# A nanobody interface with a PrtN family pyocin activator

## The starting design

The starting design is a nanobody of 118 residues, modelled against a pyocin activator PrtN family protein from *Pseudomonas oryzihabitans*.

Target sequence: MNTLDQLRRAFDTPTPTITQVREKFFPNLQTDKYLLRLIRAGKVQLKADKLWDSPKSPYVVHLTDLAAFLDARAGQHQAPTAAAPDAAA

Starting nanobody sequence: QVQLVETGGGLVQPGGSLKLSCAASGSISNAFGMGWYRQAPGKQRELVATMYAGGFIFSEDSVKGRFTISRDNAKNTVYLQMNSLKPEDTAVYYCNADILSDGLERYWGQGTQVTVSS

Residues are numbered sequentially along each chain, without an antibody numbering scheme. All structures and binding effects described here are computed, not measured in the laboratory.

The nanobody's F32, in CDR1, rests against the target's F25, F26, F69, L70 and R73. CDR2 covers the adjoining helical surface, while CDR3 reaches the target's R73, K43 and the loop around L29. Framework residues meet the target from A74 onward.

Every substitution is made in the nanobody, and each variant is compared with the incumbent, the best design so far.

## CDR3 beside the target's R73 and K43

The D98N substitution is predicted to reduce affinity. D98, in CDR3, forms a salt bridge with the target's R73, whereas asparagine offers only a neutral hydrogen bond. The missing charge is a plausible cause, although the CDR2 residues A53 and I57 also lose contacts.

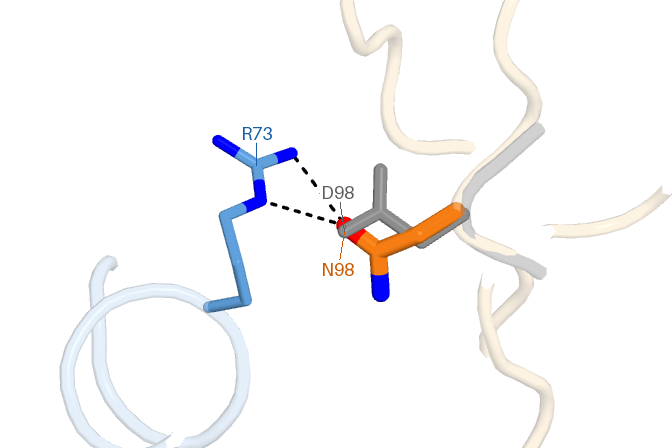
D98N beside the target's R73, with the old side chain in gray, the new one in orange and target residues in blue. Throughout, dashed lines are the polar contacts of just the one model drawn; the text counts only contacts that most of the models share.

With G103P, predicted binding deteriorates. The glycine only grazes the target's K43, and proline makes no lasting contact. The pose shifts, bringing the binder's F58 onto the target but costing contacts at N30, Y52 and F56. Proline's constrained backbone may be incompatible with the loop's original shape.

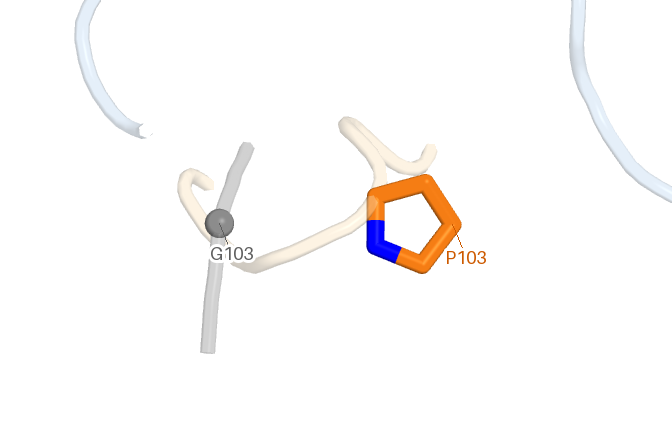
G103P with the old binder laid onto the new pose and no target residue near enough to draw.

R106Q yields a binder expected to grip about as firmly as the incumbent. Glutamine preserves the hydrogen bond to the backbone of the target's R73 and removes a positive charge near that arginine, but gives up packing against Q76. These effects may offset each other.

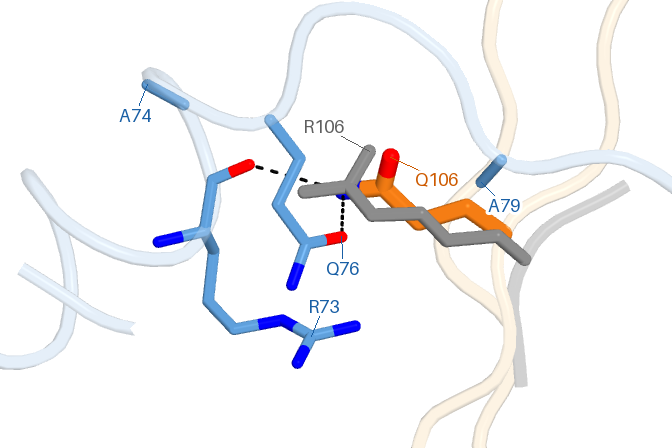
R106Q with the target's R73, A74, Q76 and A79.

Relative to the incumbent, R106G also makes a roughly equivalent binder in the model. Glycine scarcely reaches the target's R73, and the pose shifts, exchanging contacts around L70, R73 and A74 for others at Q6 and N28. The side chain at 106 appears dispensable, and the starting design remains the incumbent.

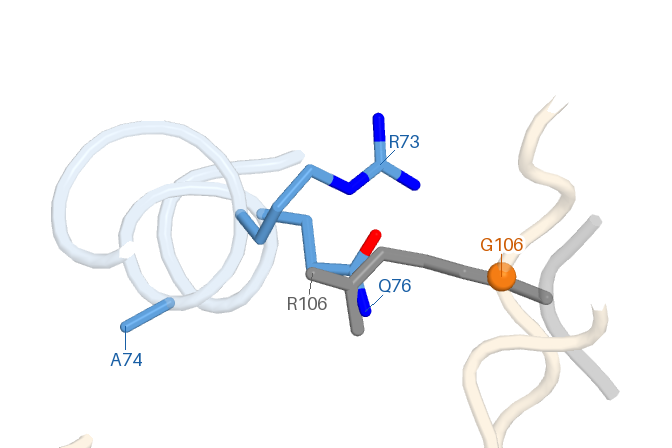
R106G with the target's R73, A74 and Q76.

## The surface around the target's F25, L70 and R73

The F56L variant is predicted to bind about as well as the incumbent. In CDR2, F56 lies across the target's Q6, L7, A10, K24 and F25, of which leucine retains A10 and F25. Gains and losses elsewhere may balance, and an aromatic ring seems unnecessary here.

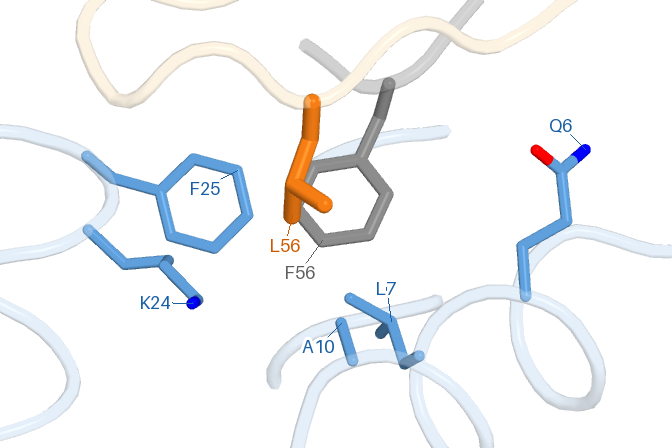
F56L with the target's Q6, L7, A10, K24 and F25.

D98I is computed to lower affinity. Isoleucine packs against the target's R73 in place of the salt bridge, and the pose shifts. Since asparagine also falls short, neither a hydrogen bond nor nonpolar contact appears to replace the negative charge.

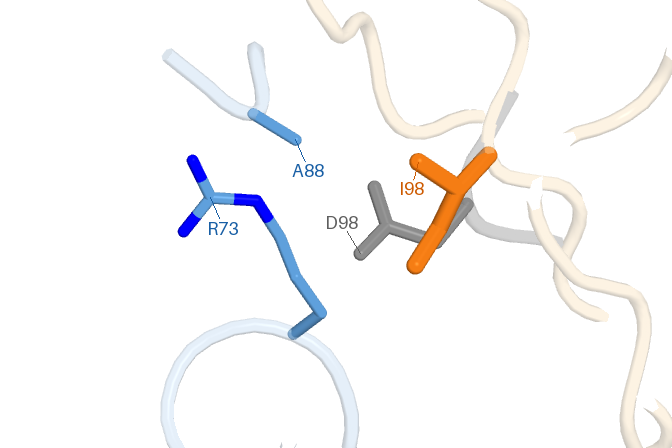
D98I with the target's R73 and A88.

Modelled binding declines with Y52A. The CDR2 tyrosine packs against the target's F25 and L70 and hydrogen-bonds to the L70 backbone. With alanine, no reliable pose emerges, which suggests that this side chain helps seat the whole nanobody.

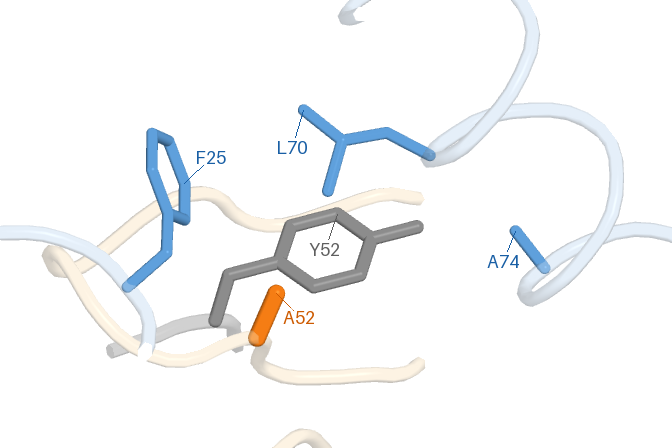
Y52A with the target's F25, L70 and A74.

Y52W gives a predicted grip much like the incumbent's. Tryptophan loses the hydrogen bond and the contact with the target's F25, but covers L70, R73 and A74. The site evidently accommodates a larger aromatic ring, though without clear benefit.

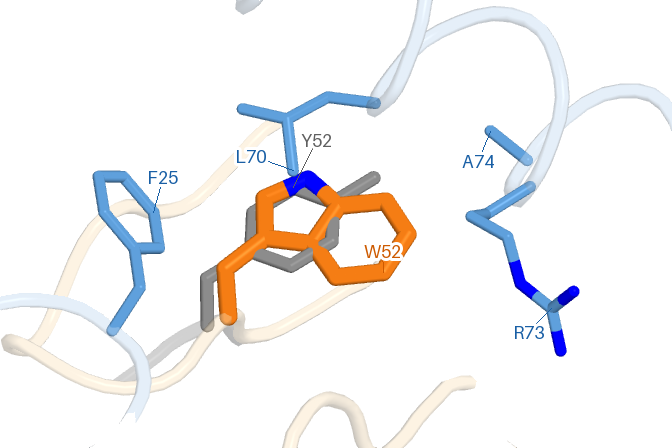
Y52W with the target's F25, L70, R73 and A74.

I57T leaves the nanobody a comparable binder by prediction. I57, in CDR2, hydrogen-bonds to the target's Q6 through its backbone, while threonine makes only marginal contact there. Neither that bond nor the isoleucine side chain seems decisive.

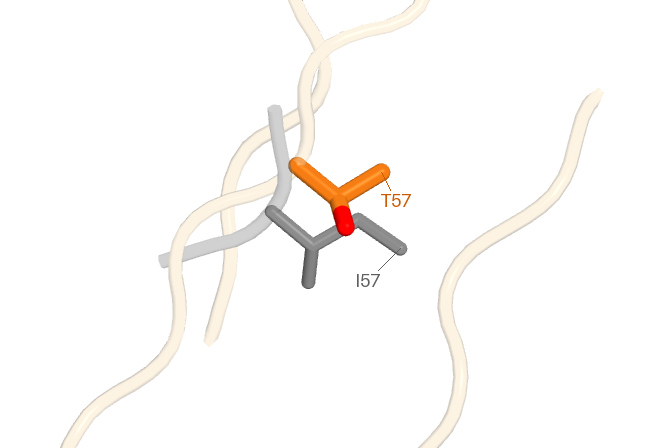
I57T, with no target residue close enough to be shown.

The variant combining Y52E and L104V is expected to bind far less avidly than the incumbent. No dependable pose is found. Glutamate puts a charge where a ring met the target's F25 and L70, and valine shortens a CDR3 side chain that lay on F69 and R73. Either could contribute, and their effects cannot be separated here.

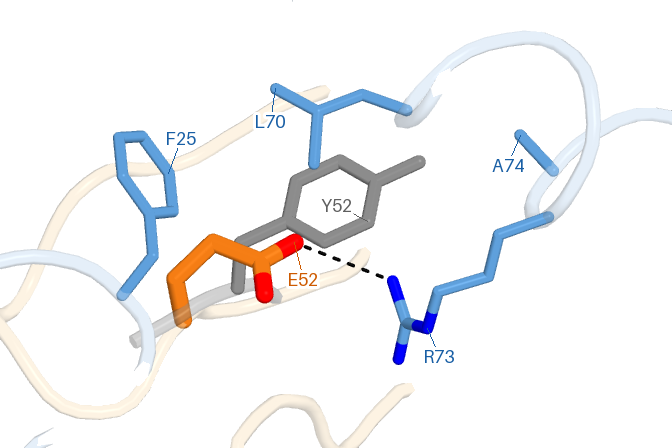
Y52E with the target's F25, L70, R73 and A74.

L104S on its own is classed as affinity-reducing in the model. Small, polar serine leaves the target's F69 and only brushes R73, and the binder's nearby L100 loses its contact with L29. Leucine probably supplies useful nonpolar bulk, and the incumbent is still the starting design.

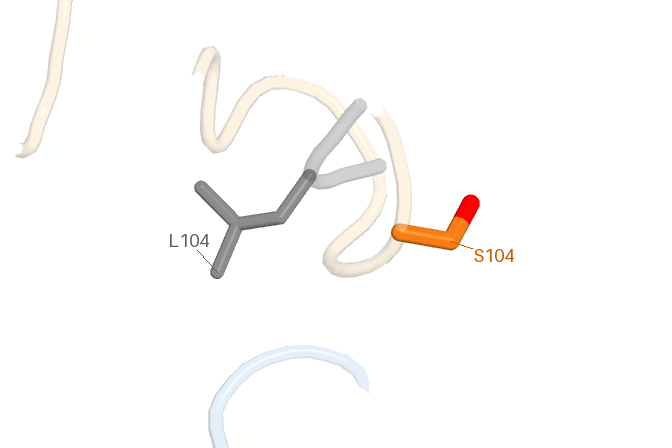
L104S with the old binder superposed on the new pose and no target residue near enough to draw.

## CDR2 against the target's helices

With F58I, predicted binding improves. The CDR2 phenylalanine hardly meets the target's T3 and Q6, whereas isoleucine packs against T3, L70 and A74. The binder's Y52 also gains a hydrogen bond to the A74 backbone. A compact, branched side chain seems to fit better between these helices, and this variant becomes the incumbent.

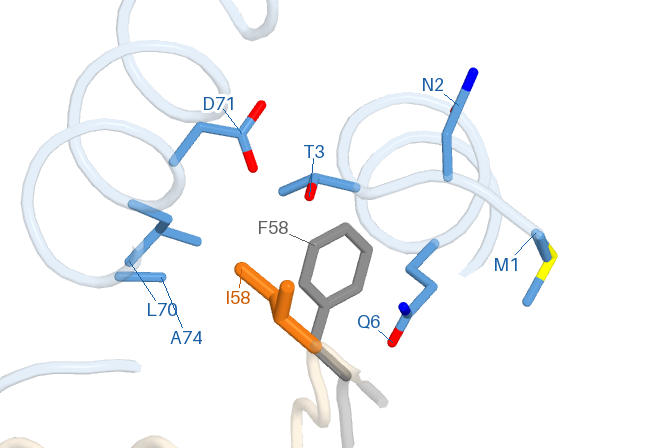
F58I with the target's M1, N2, T3, Q6, L70, D71 and A74.

Y52F yields a binder predicted to hold the target more firmly still. Removing the hydroxyl forfeits hydrogen bonds to the backbone of the target's L70 and A74, but the ring keeps its packing on L70 and R73 and regains F25. Those bonds may not repay the cost of stripping water from the hydroxyl. Y52F is carried forward with F58I.

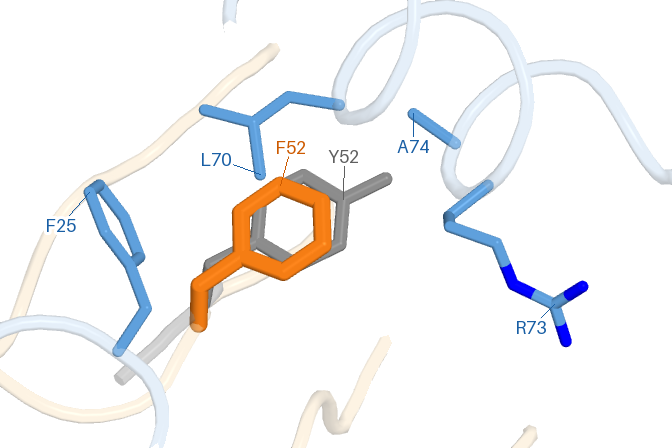
Y52F with the target's F25, L70, R73 and A74.

## The CDR2 and CDR3 sides of the site

Together, D98N and D102N make the nanobody a poorer predicted binder than the incumbent. Salt bridges to the target's R73 and K43 both become neutral hydrogen bonds. D98N alone was already unfavorable in the starting design, so the result does not establish how much D102 matters.

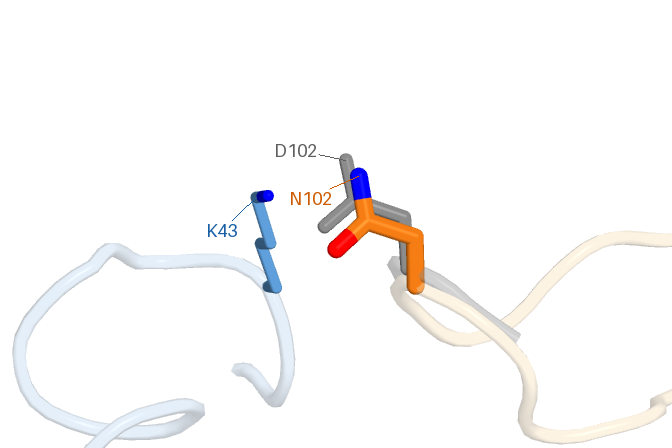
D102N with the target's K43.

The variant carrying A53N and F56I is expected to bind more avidly than the incumbent. N53 adds a hydrogen bond to the backbone of the target's F25 while giving up contact with P27. I56 keeps the phenylalanine's packing on Q6, L7, F25 and L70, losing T3. The binder's G54 also recovers its backbone bond to K24. CDR2 may fit more closely, but neither substitution can be credited alone, and both join the incumbent.

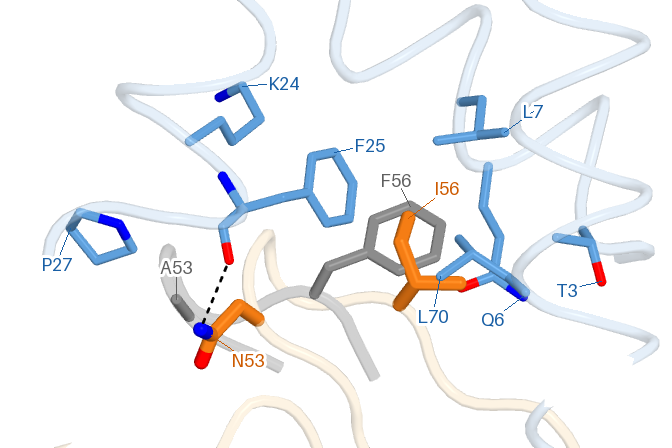
F56I and A53N with the target's T3, Q6, L7, K24, F25, P27 and L70.

The pairing of I58L and D98S reduces computed affinity. Leucine still touches the target's T3 and D71 but withdraws from L70 and A74, and serine has no stable contact to replace the R73 salt bridge. Earlier variants make the lost charge a likely contributor, leaving the cost of leucine uncertain.

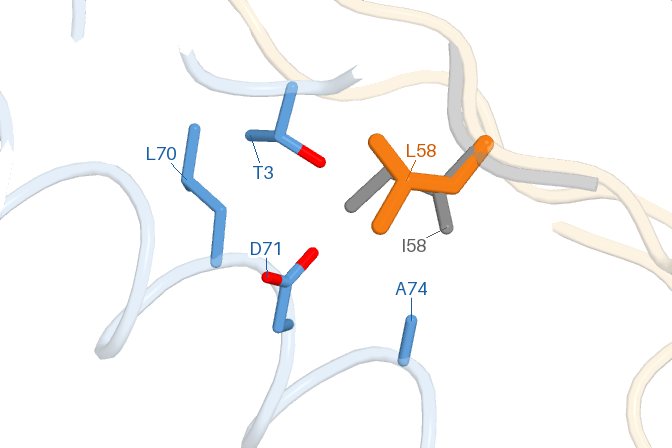
I58L with the target's T3, L70, D71 and A74.

Under I56D, predicted binding deteriorates sharply. No credible pose remains once aspartate replaces the isoleucine that lay on the target's Q6, L7, F25 and L70. Burying a charge on this largely nonpolar patch is probably costly, consistent with its acceptance of phenylalanine, leucine and isoleucine.

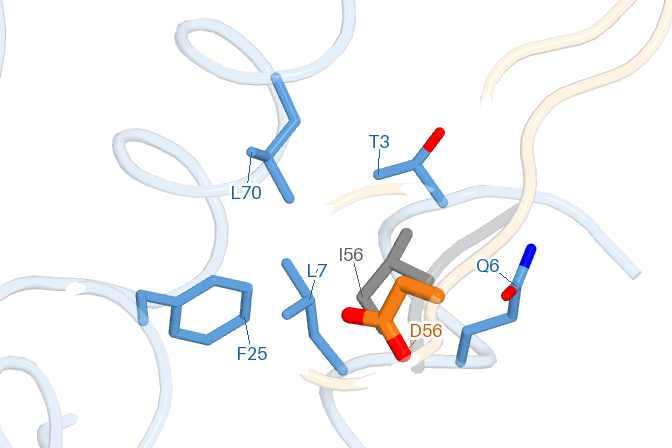
I56D laid onto the earlier design's pose, with the target's T3, Q6, L7, F25 and L70.

G103K produces a binder modelled to grip about as firmly as the incumbent. Lysine packs against the target's K43, which glycine only skimmed, but the neighboring D102 loses its salt bridge and packing there. The exchange may roughly balance, and the substitution is not retained.

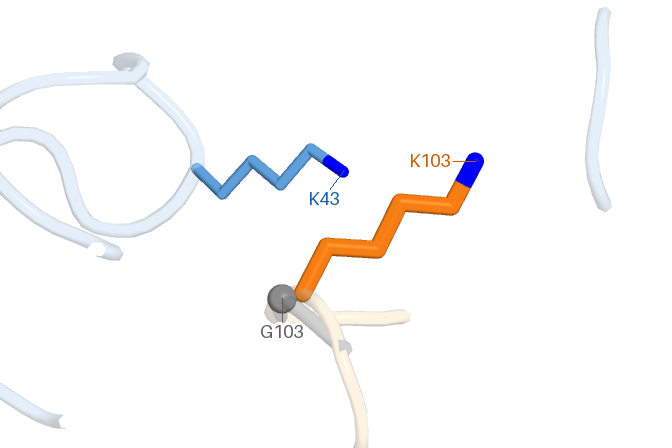
G103K with the target's K43.

## The interface as a whole

The best design carries Y52F, A53N, F56I and F58I, all in CDR2. It is predicted to bind far better than the starting design, with a confidently modelled interface.

Final nanobody sequence: QVQLVETGGGLVQPGGSLKLSCAASGSISNAFGMGWYRQAPGKQRELVATMFNGGIIISEDSVKGRFTISRDNAKNTVYLQMNSLKPEDTAVYYCNADILSDGLERYWGQGTQVTVSS

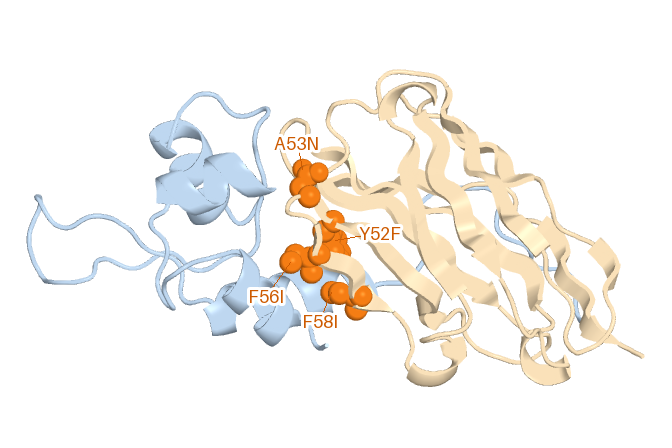
The whole final complex, with the target in pale blue, the binder in pale orange and side chains differing from the start as orange spheres.

The predictions favor nonpolar coverage of the target's L7, F25, L70 and A74. Binder position 52 calls for an aromatic ring, preferably phenylalanine, position 56 for a hydrophobic side chain, and position 58 for isoleucine over phenylalanine. N53, which bonds to the target's F25 backbone, is favored in combination with I56. F32 and L100 also cover nonpolar target residues, but neither was varied.

In CDR3, the models favor aspartate at 98 opposite the target's R73, and leucine at 104 against F69. The salt bridge from D102 to K43 seems less essential, and positions 57 and 106 tolerate the substitutions tried. The predictions argue against neutralizing D98, shrinking residue 52 to alanine or 104 to serine, and placing proline at 103. The largest predicted losses accompany acidic residues on the nonpolar patch, at 56 alone and at 52 together with L104V.